The target was a HicB family antitoxin from a type II toxin-antitoxin system of Rhodospirillales. Its binding site comprised an exposed strand, a neighbouring helix with both acidic and hydrophobic side chains, and the adjoining loops.

Target sequence: MMEYKGYKAQIDFDNDAGVFVGEVINTHDGITFTGRSVDELRESFRRAVDDYLDLSCDMGGDGEQPFSGRLSIRINPILHRAIADCAAREGKSLSAWIADCLGRAAGVAKVKAS

Starting nanobody, numbered sequentially along the chain: QVQLQESGGGLVQPGGSLRLSCAASGFTFDELGTSWVRQAPGEGREWVSFITADGTAIYYADSVKGRFTIARDNVKNTLYLLMDSLKSDDTAVYYCAKTVRISEDEKETYWGQGTQVTVSS

Modelled complex:
């Protein structure tokens, strides 16, 4: 089973088409990809997930994301510096500081961080 | 310059089928892929389906998965959307959209004029 950015894909071989076929299994949206070799299939998987996330947001939809605990965001560079400065003043890693802030905003207390 | 023209829309009864076509012409530089996007009256756009330029990856929104099929004919430079088991919620203007990379951080999307699909009981 292949995994990328928290998405898991089940792999099968399509004998009629002569290619490997992957299907993401931990989303409700349909995401499929193909490849004629393992390396090609892996590349197709990574690209399919990246395109799904990128284009889904651009087109006004919300991409489904498994609850892996991993998160990628893009923020304004000025904000990025500001939150890095905040984390440093509190003696926390940037990740720990962000997780604490998000926990408070979401109403989730006592999250075991590391 | 990329130009896109959709066709194949119309009025259909619930449970019916339609095939939409999108004829593409013009240059593509660093093409990512091609989408079908729909917009119902008074609502925002919904990304329906996407296929990569080389056809190796496909996306369907949950609302159409199992009912719609995207296909690409590279010889005719034509994108299709085969729609089965149509429901009234599928009533919308359907647009073909082609996405290309302009730079490392920028993409541009070219749109057709749309084709109306109406599912009426």
């Amino acid at each position: 089973m292949m995994e990328y950015k928290g998405y898991k894909a089940q792999i099968d071989f399509d004998n009629d088409a002569g290619v490997f076929v992957g299907e993401v299994i931990n989303t409700h949206d349909g995401i499929t990809f193909t490849g004629r070799s393992v390396d090609e299939l892996r590349e197709s998987f990574r690209r399919a997930v990246d395109d799904y996330l990128d284009l889904s947001c651009d087109m006004g939809g919300d991409g489904e994301q498994p609850f892996s605990g991993r998160l990628s965001i893009r923020i304004n560079p000025i904000l990025h510096r500001a939150i890095a400065d905040c984390a440093a003043r509190e003696g926390k890693s940037l990740s720990a500081w962000i997780a604490d802030c998000l926990g408070r905003a979401a109403g989730v207390a006592k999250v075991k961080a590391s | 310059q990329v130009q896109l023209q959709e066709s194949g829309g119309g009025l259909v009864q619930p449970g019916g089928s339609l095939r939409l076509s999108c004829a593409a012409s013009g240059f593509t530089f660093d093409e990512l892929g091609t989408s079908w996007v729909r917009q119902a009256p008074g609502e925002g756009r919904e990304w329906v389906s996407f296929i990569t330029a080389d056809g190796t990856a496909i996306y369907y929104a949950d609302s159409v998965k199992g009912r719609f099929t995207i296909a690409r004919d590279n010889v005719k430079n034509t994108l299709y959307l085969l729609m089965d088991s149509l429901k009234s919620d599928d009533t919308a203007v359907y647009y073909c959209a082609k996405t290309v990379r302009i730079s490392e951080d920028e993409k541009e999307t070219y749109w057709g004029q749309g084709t109306q699909v109406t599912v009426s009981s």

All structures and outcomes were computed rather than measured, with each effect judged by comparing predicted interfaces.

## Mutant 1: A57S

Binder Ala57, in CDR2, rested against target Phe33 and Ala48. With A57S, predicted affinity decreased, and the nanobody could not be placed reliably. A hydroxyl was probably unwelcome in this small nonpolar space.

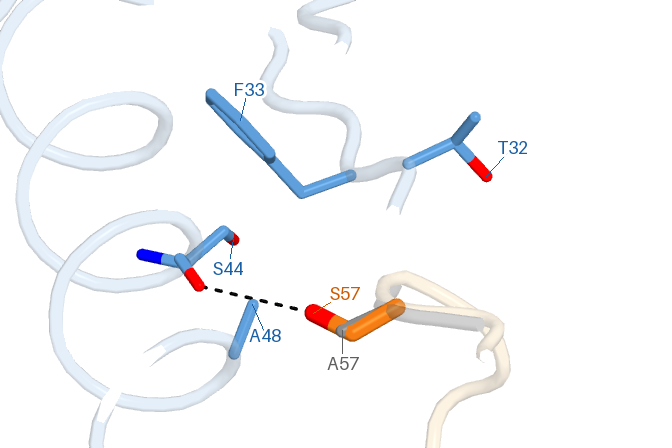
A57S near target Phe33 and Ala48, with the old side chain gray, the new one orange and target residues blue. The close-ups each come from a single predicted structure, whose polar contacts are dashed; a bond that most other predictions lack is treated as absent in the text.

## Mutant 2: F50L+T56R

In CDR2, Phe50 touched target Asp51 and Leu55, while Thr56 hydrogen-bonded to target Arg47 and the backbone of Thr34. The modelled interaction got weaker with F50L+T56R. No dependable pose emerged. The new arginine may have been repelled by target Arg47, but neither change was tested alone.

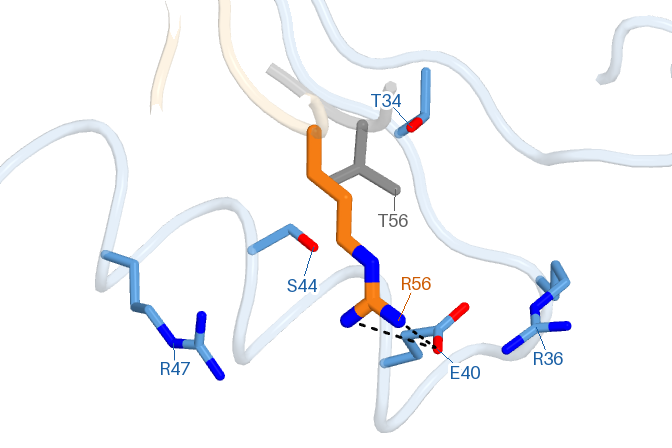
T56R near target Thr34, Arg36 and Arg47.

## Mutant 3: I58M

CDR2 residue Ile58 paired its backbone with that of target Thr32. I58M left predicted affinity about the same and was not kept. The pose shifted, with methionine packing against Thr32 and binder Tyr59 reaching target Ile31 and Ala48. Binder Trp47 lost helix contacts, perhaps offsetting these gains.

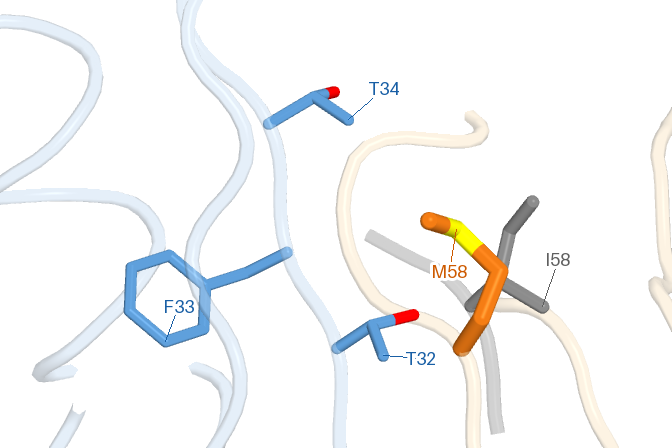
I58M beside target Thr32, Phe33 and Thr34.

## Mutant 4: F50H

F50H replaced the CDR2 phenyl ring lying against target Asp51 and Leu55. The modelled interaction got stronger, making this the best design so far. His50 retained the Leu55 contact, although binder Trp47 lost some packing and Thr56 lost its bond to target Arg47. The contacts did not explain the gain, but a smaller, polar ring may have suited the border between acidic and hydrophobic surface.

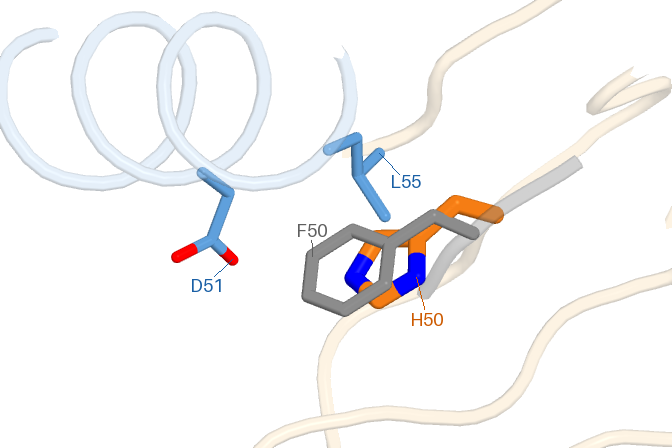
F50H beside target Asp51 and Leu55.

## Mutant 5: T56S+I58M

T56S+I58M altered the CDR2 residues whose backbones bonded to target Thr34 and Thr32. Relative to the F50H design, predicted affinity decreased. Both bonds survived, but the pose moved and binder Trp47 parted from target Leu55. That rearrangement may have been costly, though the share of each change was unclear.

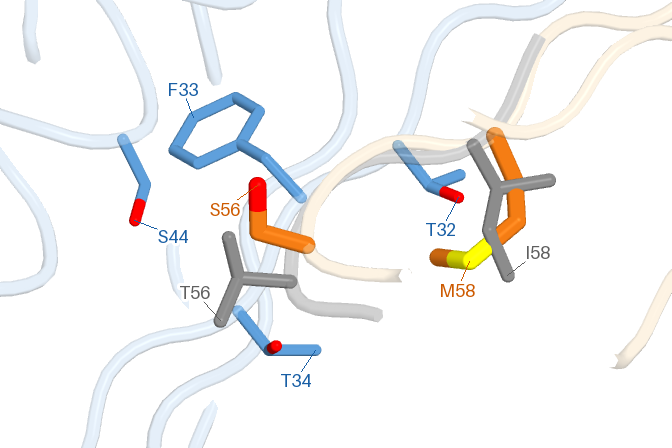
T56S+I58M along target Thr32, Phe33 and Thr34.

## Mutant 6: Y59R

Tyr59 of CDR2 lay against target Asp29 and Tyr52. Y59R made the modelled interaction far weaker and left the pose uncertain. Despite the nearby aspartate, a flexible, charged side chain was apparently a poor substitute for an aromatic ring.

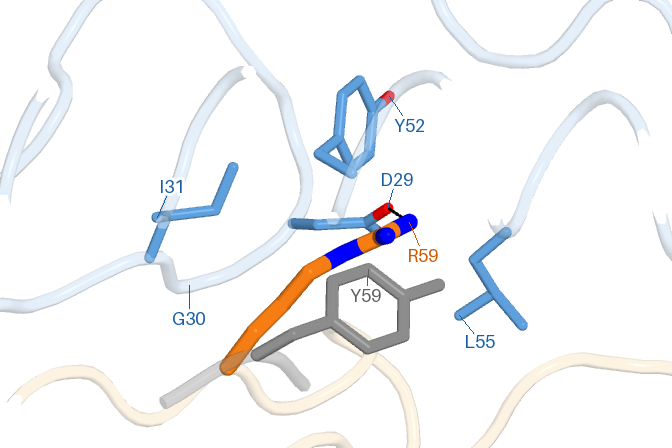
Y59R near target Asp29, Ile31 and Tyr52.

## Mutant 7: L32H+D54E

The backbone of CDR1 Leu32 hydrogen-bonded to target Arg47, which CDR2 Asp54 only grazed. Predicted affinity decreased with L32H+D54E. Glu54 formed a salt bridge to Arg47 and other contacts appeared, but His32 had no lasting partner. Losing the backbone bond may have outweighed the additions, since exposed salt bridges often contribute little.

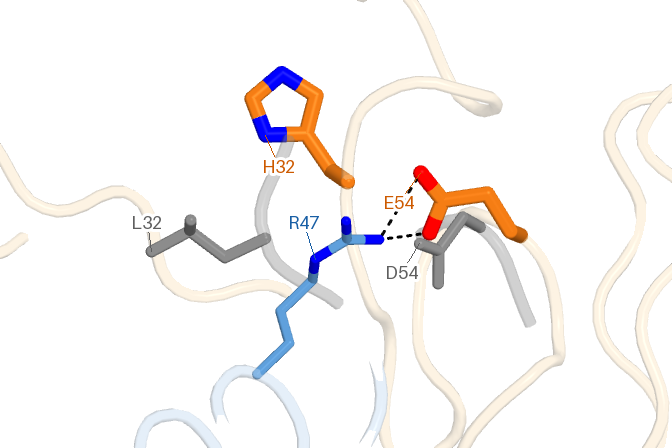
L32H+D54E around target Arg47, with the old binder laid onto the new pose.

## Mutant 8: T56G

T56G removed the side chain of CDR2 Thr56, the backbone partner of target Thr34. The modelled interaction got weaker, although the bond remained. Threonine favors an extended strand, so flexible glycine may have made the pairing costlier to form.

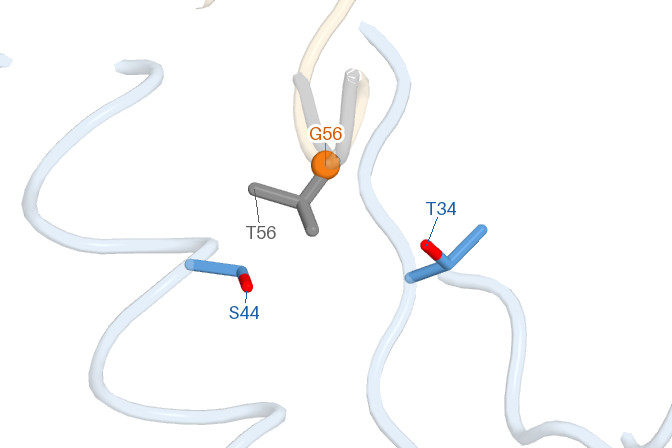
T56G near target Thr34 and Ser44.

## Mutant 9: L32W+H50W

Binder Leu32 bonded through its backbone to target Arg47, and binder His50 touched target Leu55. L32W+H50W decreased predicted affinity and gave no trustworthy pose. Tryptophan may have been too bulky against the helix, though either change could have been responsible.

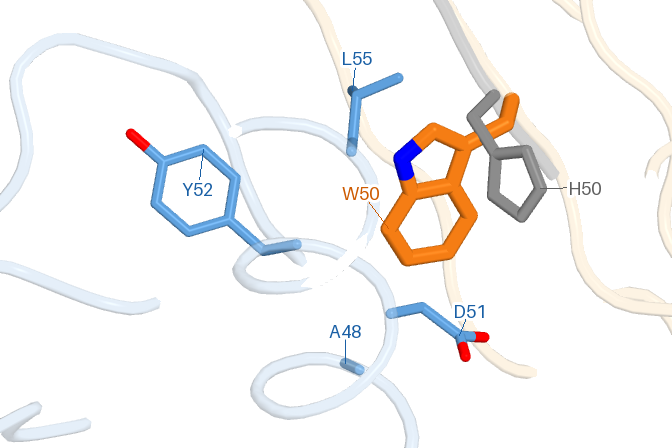
H50W near target Asp51, Tyr52 and Leu55.

## Mutant 10: G33Y

Gly33, in CDR1, had no consistent contact with the target. With G33Y, predicted affinity increased, and the change joined F50H in the best design so far. Tyr33 packed against target Asp51, while binder His50 lost touch with target Leu55. The ring probably covered helix surface that glycine had left open.

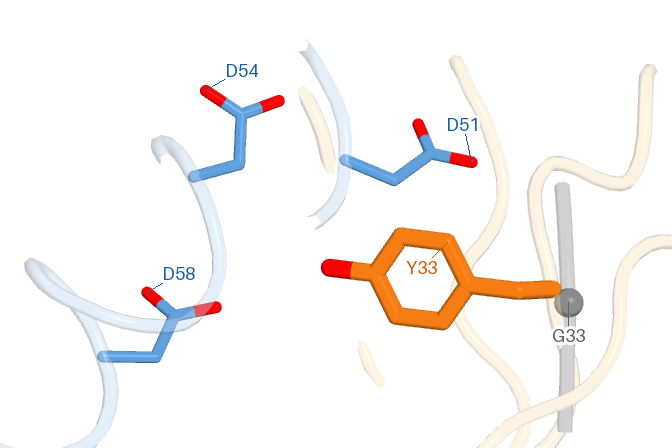
G33Y near target Asp51, Asp54 and Asp58.

## Mutant 11: I58M

I58M was tried with Tyr33 now present, again at the backbone partner of target Thr32. The modelled interaction got far weaker. The backbone bond held, but binder Tyr33 traded its packing on target Asp51 for a hydrogen bond to target Asp58. Binder Trp47 and Thr52 also lost contact with target Leu55 and Arg47, respectively. Methionine seemed to disturb packing elsewhere, at a cost that depended on the surrounding sequence.

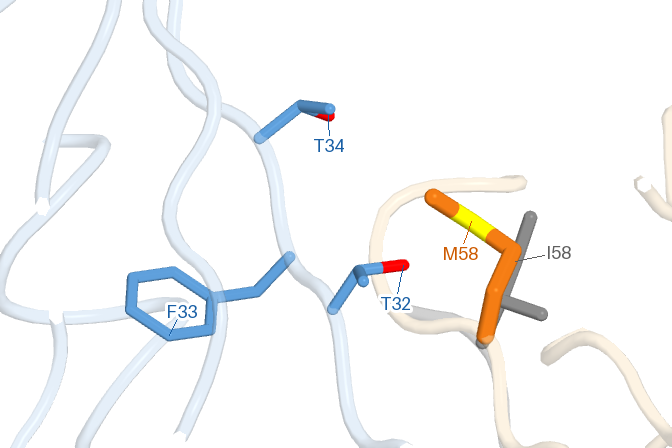
I58M next to target Thr32, Phe33 and Thr34.

## Mutant 12: Y33F

Y33F took the hydroxyl off the CDR1 ring that rested on target Asp51. Predicted affinity decreased. Phe33 made the same contact, leaving no obvious cause, though the hydroxyl may have suited the polar, acidic surroundings.

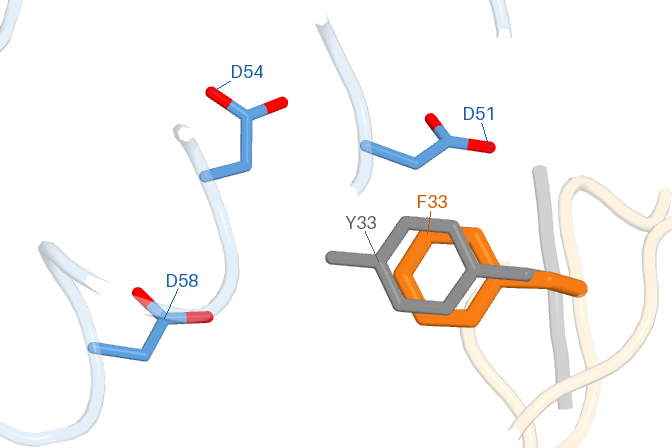
Y33F near target Asp51, Asp54 and Asp58.

## Mutant 13: A57H

In the best design so far, CDR2 Ala57 sat against target Ala48. A57H brought a large decrease in predicted affinity, even though histidine kept that contact and bonded to the backbone of target Thr32. Together with A57S, this suggested a space intolerant of added size or polarity.

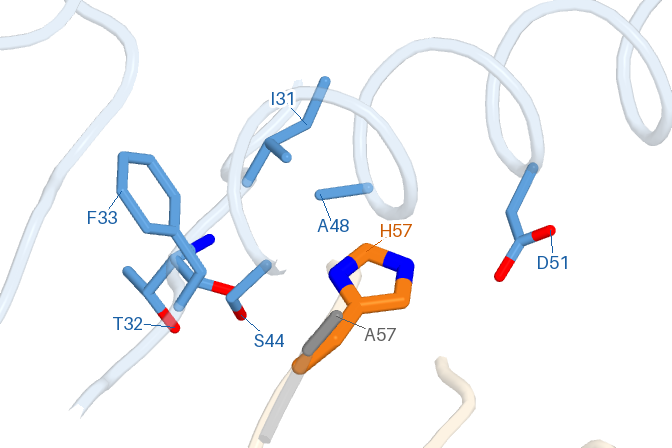
A57H among target Thr32, Phe33 and Ala48.

## Mutant 14: Y59E

Binder Tyr59 now touched target Asp29, Tyr52 and Leu55. The modelled interaction got much weaker with Y59E, and no reliable placement was found. Both charges had fared badly here, which pointed to lost aromatic packing, perhaps compounded by repulsion from Asp29.

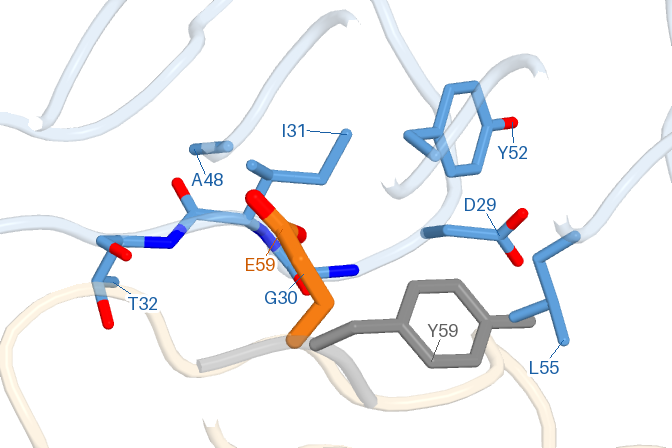
Y59E near target Asp29, Tyr52 and Leu55, with the mutant laid onto the earlier design's pose.

## Mutant 15: Y59F+T109Y

Binder Tyr59 lay against target Asp29, Tyr52 and Leu55, whereas Thr109 in CDR3 no longer had a stable contact. Y59F+T109Y made the modelled interaction stronger, and both changes entered the best design so far.

In a shifted pose, Phe59 nestled among target Ile31, Ala48, Tyr52 and Leu55. Tyr109 hydrogen-bonded to target Asp58 and packed against it and Met59. Binder Tyr33 and His50 also reached Leu55 as binder Trp47 left it. Phenylalanine plausibly suited the hydrophobic groove between strand and helix, while tyrosine covered the helix end, but neither change could be credited alone.

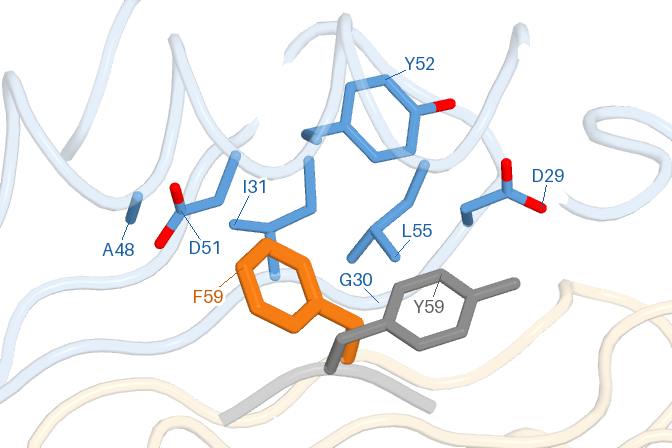
Y59F among target Ile31, Ala48, Tyr52 and Leu55.

## Mutant 16: E31D+I102L

Neither Glu31 in CDR1 nor Ile102 in CDR3 held a persistent target contact. Predicted affinity decreased with E31D+I102L. The replacements were equally unengaged, so the contacts offered no explanation.

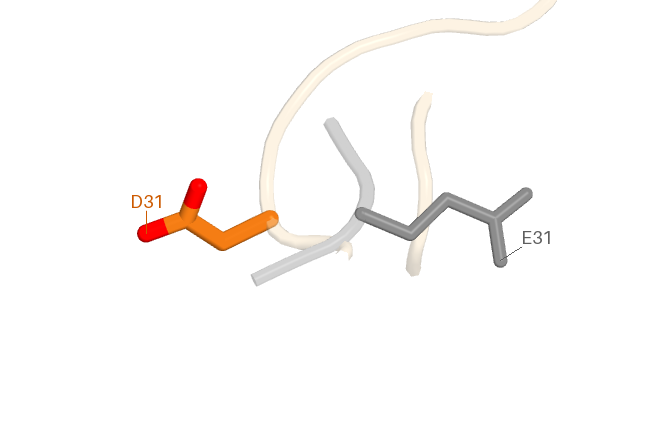
E31D, with no target residue close enough to draw.

## Mutant 17: R101I

R101I replaced a CDR3 arginine that had no regular partner on the target. The modelled interaction got weaker. Ile101 found no partner either, but binder Tyr33 and Phe59 lost contact with target Leu55 as binder Trp47 regained it. The effect may have been indirect, or due to losing a positive charge opposite an acidic helix.

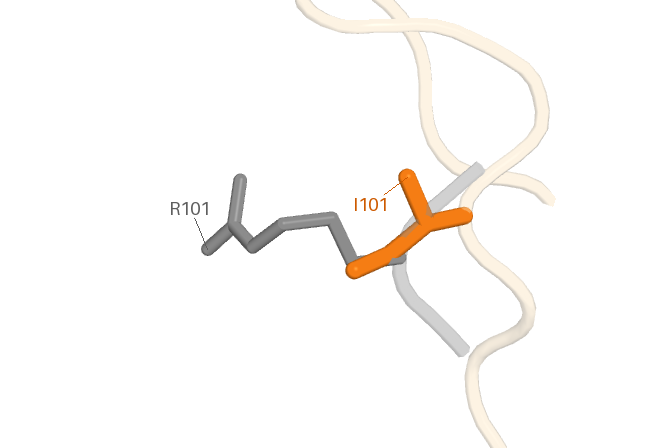
R101I, with the old binder laid onto the new pose and no target residue close enough to draw.

## Mutant 18: D105G

Asp105 in CDR3 made no sustained contact with the target. Predicted affinity was essentially unchanged by D105G, which was not kept. Glycine made none either, consistent with a position outside the interface.

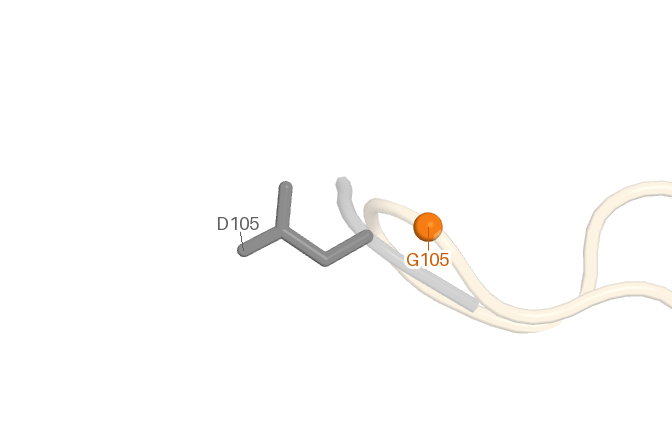
D105G, with no target residue within drawing range.

## Final design and target preferences

The best design overall was mutant 15, carrying G33Y+F50H+Y59F+T109Y. Its modelled interaction was far stronger than that of the starting nanobody, and its interface was predicted with moderate confidence.

Final sequence: QVQLQESGGGLVQPGGSLRLSCAASGFTFDELYTSWVRQAPGEGREWVSHITADGTAIFYADSVKGRFTIARDNVKNTLYLLMDSLKSDDTAVYYCAKTVRISEDEKEYYWGQGTQVTVSS

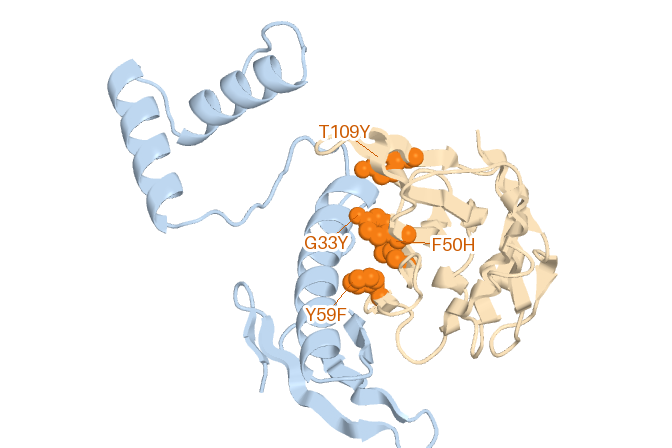
The final complex, with the target pale blue, the binder pale orange and side chains that differ from the start as orange spheres.

The predictions favored a binder that paired with the target's strand and covered the adjacent helix with rings. The backbones of binder Thr56, Ile58 and Tyr60 bonded to target Thr34, Thr32 and Gly30, and the branched side chains at 56 and 58 were best retained. Alongside them, binder position 57 favored a small nonpolar alanine, and position 59 an uncharged aromatic ring.

Along the helix, the favored binder residues were Tyr33 over target Asp51 and Leu55, a compact His50 against target Leu55 and Met59, and Tyr109 (tested only with Phe59) against target Asp58 and Met59. Framework Trp47 and Trp111 also gathered around Met59, while framework Asp62 and Lys65 held the target loop at His28 and Asp29. Salt bridges joined binder Asp54 to target Arg47, and binder Lys107 to target Asp54 and Asp58.

The predictions argued most strongly against charge at binder position 59, histidine at 57 and, once Tyr33 was present, methionine at 58. They also disfavored serine at 57, glycine at 56, phenylalanine in place of Tyr33 and isoleucine in place of Arg101.